The target is the nucleoid-associated protein ENT48_03790 from unclassified Chloroflexota.

Target sequence: MAKLKGHRPPPGMNAGLMERLARLQDEMRQVQDQLAQERLTVQAGGGAVTVVIDGRQRLHRIEIAPEALASGDREMLQDLLVVALNNALERSQTLAAERLQGLNAGLGLPGL

Starting minibinder: QDVILTKRQMKARLRAIFKIFAAENYGPVDAEKFEELKEKYKDDLDEVLEKIEREPEMYFSEIVMAVAEIFEKNQ

All structures and binding effects here were predicted computationally rather than measured.

The first mutant, S61→V in the binder's third helix, was predicted to stabilize the complex. The starting design could not be placed reliably on the target, whereas the mutant docked with V61 against target K3 and L4. Valine probably offered the leucine and the lysine's hydrocarbon stem a better partner than a small hydroxyl could. This mutant became the parent, the best design so far and the base for further changes.

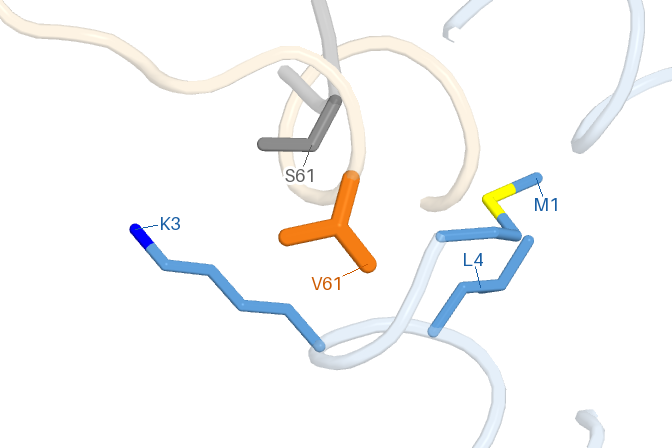
Binder S61→V near target K3 and L4, with the old side chain gray, the new one orange and target residues blue. Throughout, dashed lines are the polar contacts of just the one model drawn; the text follows the consensus of the predictions, so the two can differ.

Next door, F60→H was predicted to destabilize the complex severely. F60 had rested against target L21, L24, Q25 and M28, and with histidine no dependable binding mode remained. This largely greasy helical face seems to need more than the smaller, more polar imidazole ring provides, so F60 stayed.

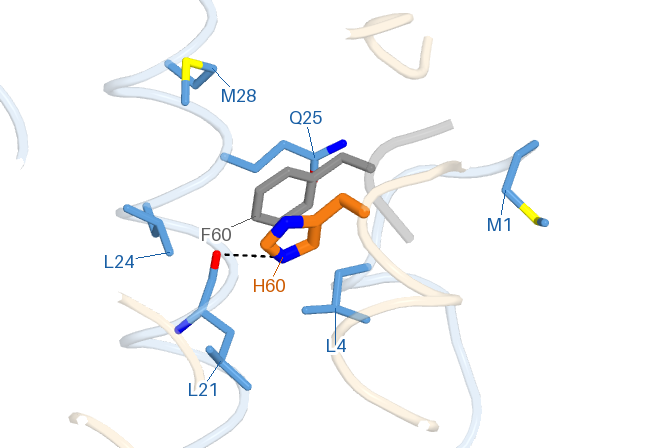
Binder F60→H with target L4, L21, L24, Q25 and M28.

In the first helix, R13→A gave a predicted stabilization and was carried forward. Arginine had leaned on target M28, which alanine only grazed, but the binder shifted and its N-terminus engaged. The Q1 backbone hydrogen-bonded to target R29, V3 settled against the same arginine, and D2 hydrogen-bonded to target Q25. Removing a long, charged side chain may have let the whole binder seat better.

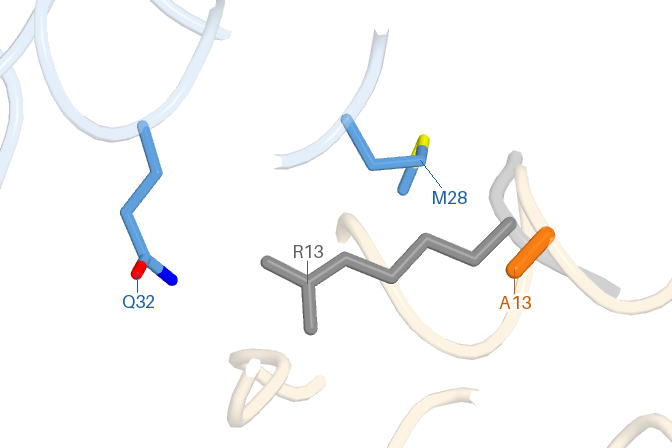
Binder R13→A beside target M28 and Q32.

D2→Q, in the N-terminal loop, left predicted stability about the same. Aspartate had touched target A2 and hydrogen-bonded to Q25. Glutamine contacted and hydrogen-bonded to target H7 instead, while binder V3 picked up target Q25. That looked like an even trade, and the parent was retained.

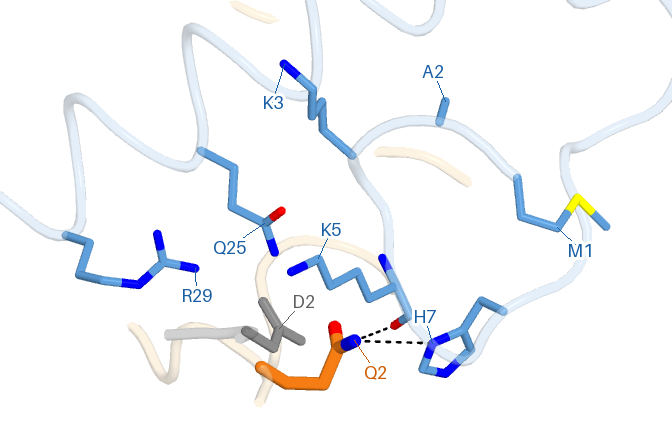
Binder D2→Q among target A2, H7, Q25 and R29.

The loop change D30→F was predicted to be strongly destabilizing and was dropped. D30 had no persistent contact with the target, yet the mutant could not be docked with confidence. The contacts do not explain this, though aspartate may help shape the binder's own loop.

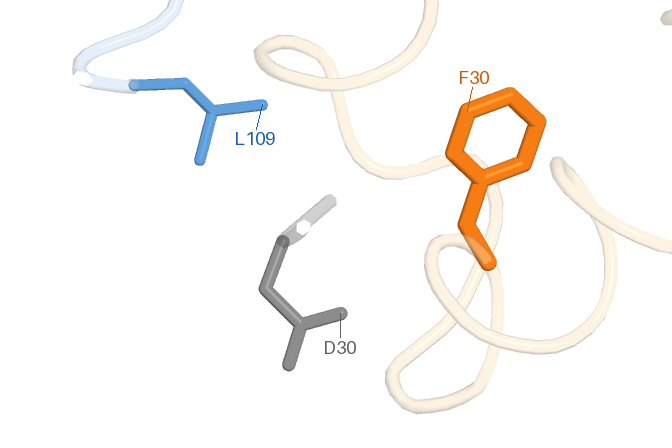
Binder D30→F overlaid on the parent's pose, near target L109.

Back in the first helix, Q9→M was predicted to neither stabilize nor destabilize the complex. Glutamine had lain against target M28 and L100 and hydrogen-bonded to Q32. Methionine gave up that bond but touched target M28, V31, Q32 and L100, while binder V3 reached target Q25 and the T6 backbone bonded to target Q32. The gains probably just offset the loss, and Q9 remained.

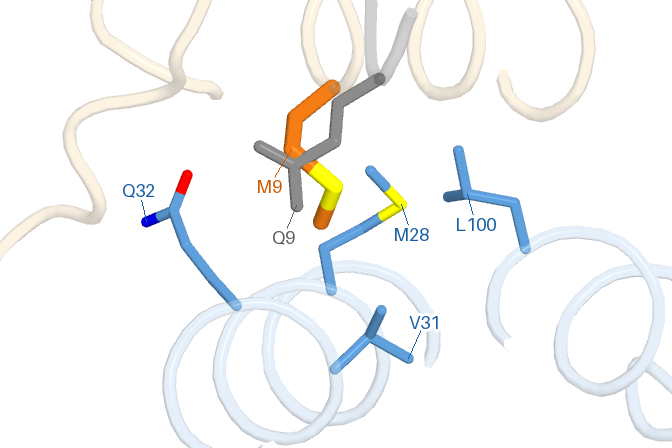
Binder Q9→M with target M28, V31, Q32 and L100.

V29→L, a loop change, made no appreciable difference to the modelled complex's stability. Neither side chain held a lasting contact with the target, so the extra carbon apparently had nothing to bury against. The parent kept its valine.

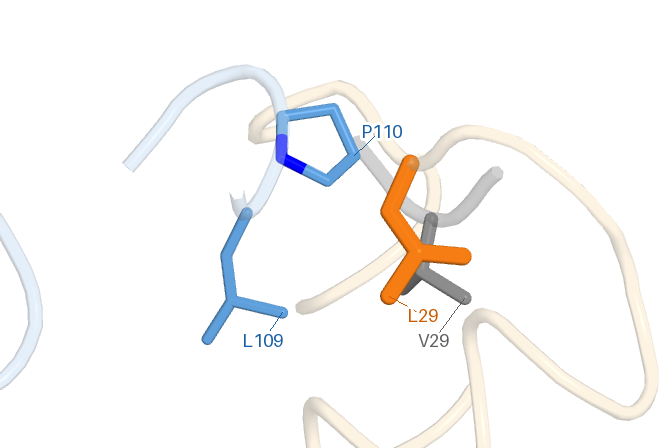
Binder V29→L with target L109 and P110.

For M65→L in the third helix, the prediction was neutral, and methionine stayed. M65 had only brushed target M13, and leucine lost even that, while binder R15 gained a contact with target G111. Both differences were presumably too marginal to matter.

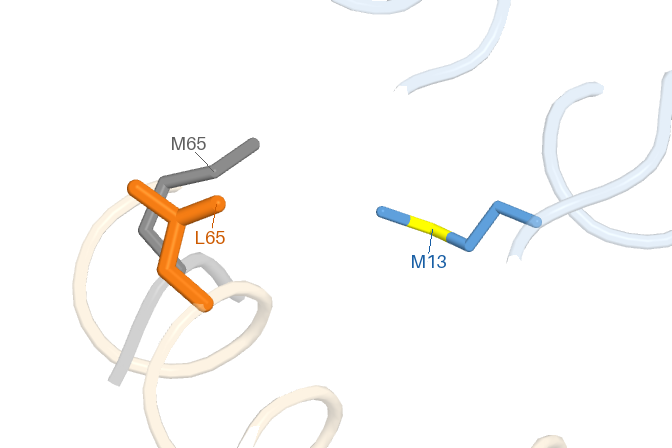
Binder M65→L near target M13.

Q9→E was predicted to stabilize the complex and became the new parent. Glutamate preserved glutamine's contacts with target M28 and L100 and its hydrogen bond to Q32, then added packing against Q32 and a salt bridge with target R56. Since methionine had been neutral here, the benefit likely came from pairing opposite charges without sacrificing the hydrogen bond.

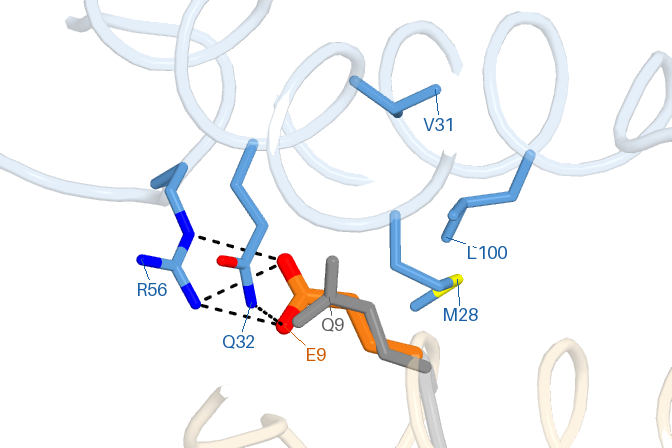
Binder Q9→E with target M28, Q32, R56 and L100.

At the neighboring helical position, R8→M stabilized the modelled complex and was kept. Arginine had stretched across target A96, A97 and L100, whereas methionine lay on Q93, A96 and A97. The two alanines form a small nonpolar surface, which plausibly suits a flexible, uncharged side chain better than one ending in a guanidinium group.

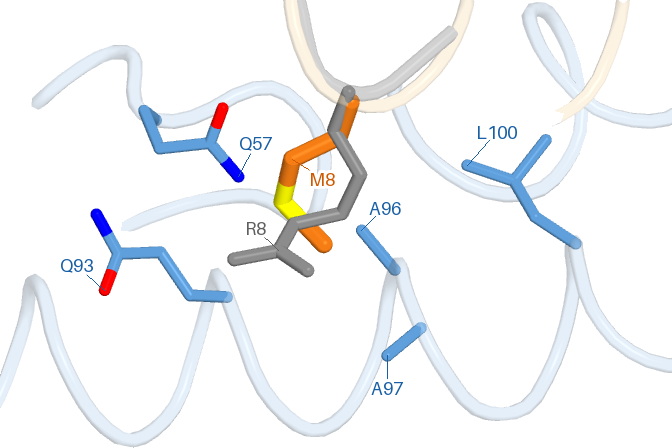
Binder R8→M beside target Q93, A96, A97 and L100.

The double mutant L5→E and T6→N, in the loop before the first helix, was predicted to be stabilizing, and both changes went forward. L5 had touched target M28, but glutamate found no regular partner. T6 had only skimmed target R56, whereas asparagine hydrogen-bonded to its backbone and to target Q57. Binder Q1 and V3 let go of target R29, and the I4 backbone lost its bond to target Q32. The asparagine's bonds may have outweighed these losses, but neither change was tested alone.

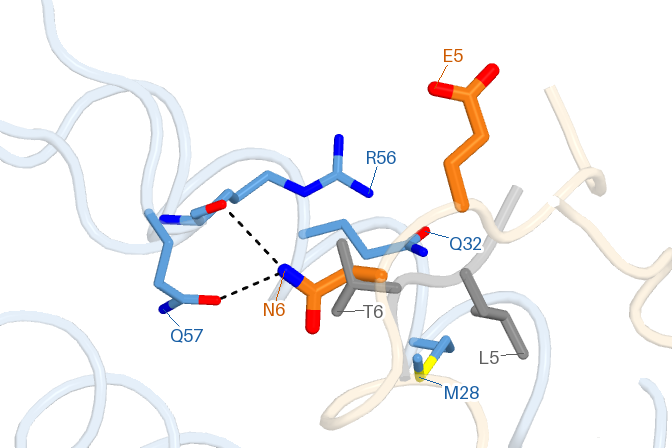
Binder L5→E and T6→N with target M28, Q32, R56 and Q57.

A large predicted destabilization followed F60→G, which was discarded. In this parent the ring sat against target L4, L24 and Q25, and without it the binder had no reliable placement. Glycine may also loosen the helix, but together with the histidine result this suggests a need for hydrophobic bulk at position 60.

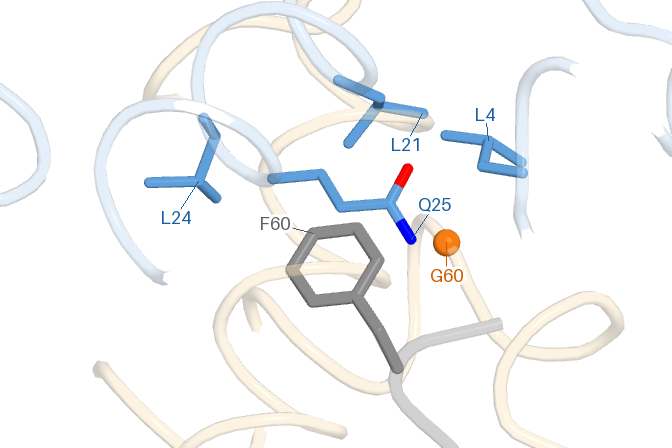
Binder F60→G overlaid on the parent's pose, with target L4, L21, L24 and Q25.

Combining R15→S and K19→Q in the first helix left the complex about as stable in the prediction. R15 had lacked a consistent partner, while serine touched target L112 and hydrogen-bonded to its backbone. Position 19 moved from target L112 to L107 and L109. Binder L14, F34 and K38 also reached target L112, L109 and G111, respectively. Most of these contacts were with the target's C-terminal tail, which may be too mobile to reward them. The parent stood.

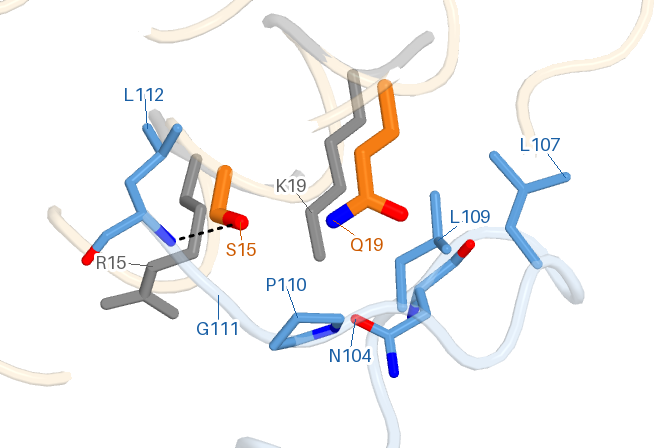
Binder R15→S and K19→Q near target L107, L109, G111 and L112.

F21→W, further along that helix, had essentially no predicted effect and was not adopted. Both rings rested on target M13, L17 and L21. Binder I17 and E72 gained contacts with target L24 and P11, respectively, while binder I20 lost target L21. Phenylalanine apparently covered this hydrophobic patch well enough already.

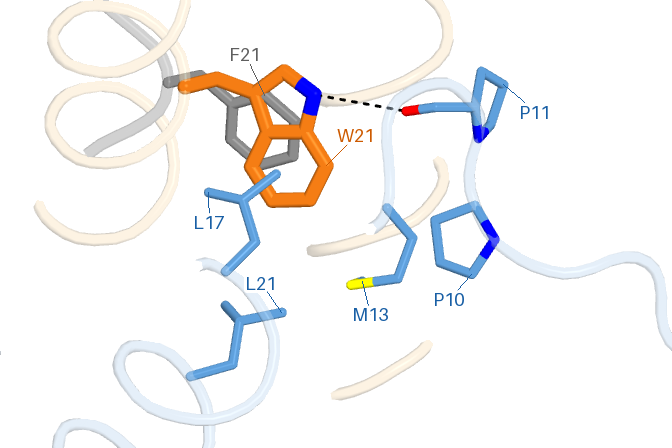
Binder F21→W with target P11, M13, L17 and L21.

K19→W was predicted to destabilize the complex, so lysine stayed. It had touched target L112, whereas tryptophan lay along G108, L109 and P110, and the binder shifted. Binder M8 gained target L100 and R15 gained target L112, but E9 stopped packing against target Q32. Accommodating the big ring may have pulled the helix out of a better seat, a cost not evident in the glutamine-containing double mutant.

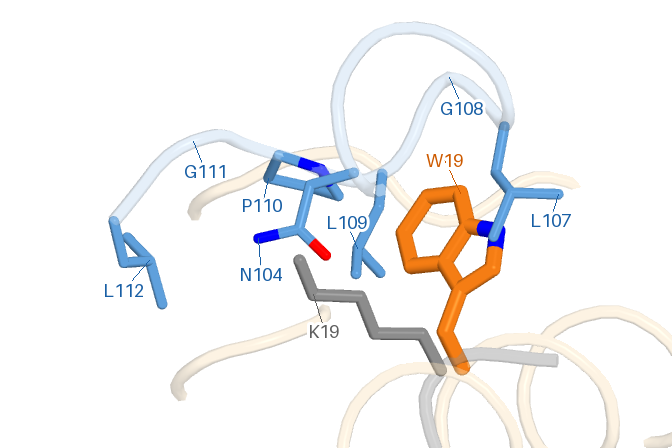
Binder K19→W near target G108, L109, P110 and L112.

With E24→H in the first helix, predicted stability held level, and the parent was retained. Glutamate had hydrogen-bonded to target N14 and formed a salt bridge with R20. Histidine bonded to the target G12 backbone instead, and both touched L17. The replacement bond may have compensated, or the salt bridge may have been worth little, as is common for solvent-exposed ion pairs.

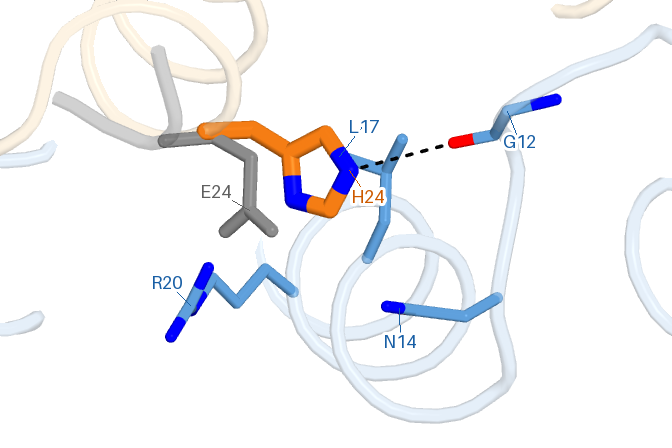
Binder E24→H among target G12, N14, L17 and R20.

A12→L, in the same helix, was predicted to destabilize the complex sharply and was rejected. Both side chains contacted target L100. Binder R15 gained target L112 and F60 gained target M28, but N6 lost its hydrogen bond to the target R56 backbone. Leucine probably acted as a wedge where the helices approach closely, although the contacts alone hardly account for so large an effect.

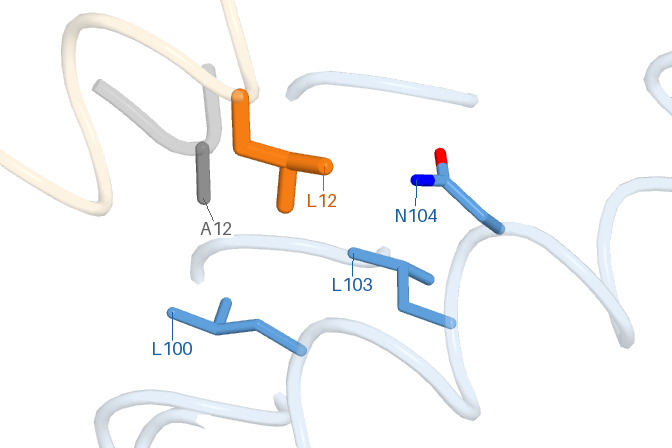
Binder A12→L beside target L100, L103 and N104.

The best design overall carried L5→E, T6→N, R8→M, Q9→E, R13→A and S61→V. It was predicted to form a far more stable complex than the starting design, with a confidently modelled interface.

Final minibinder: QDVIENKMEMKAALRAIFKIFAAENYGPVDAEKFEELKEKYKDDLDEVLEKIEREPEMYFVEIVMAVAEIFEKNQ

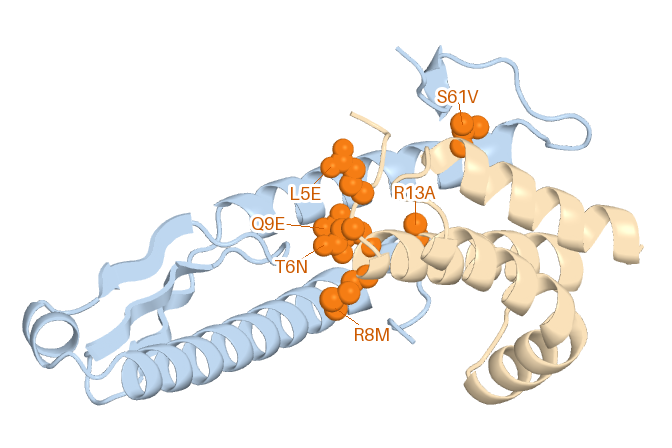
The final complex, with the target pale blue, the binder pale orange and side chains that differ from the start as orange spheres.

Against this target, the predictions favor a hydrophobic binder face covering target L4, M13, L17, L21 and L24. Binder A16, I17, I20, F21, F60 and V64 supplied it. Position 60 appears to need a large nonpolar ring, position 21 accepted either aromatic tried, and valine was preferred to serine at 61. Facing target Q93 to L100, the predictions favor an uncharged methionine at binder position 8 and a small alanine at 12. Alanine was also preferred to arginine at 13.

Around that core, they favor matched polar groups: E9 for target Q32 and R56, and N6, tested only alongside E5, for the target R56 backbone and Q57. Binder position 24 tolerated either glutamate or histidine. They argue against histidine or glycine at 60, bulk at 12, tryptophan at 19 and phenylalanine in place of D30, and they offer little reason to chase extra contacts with the target's C-terminal tail.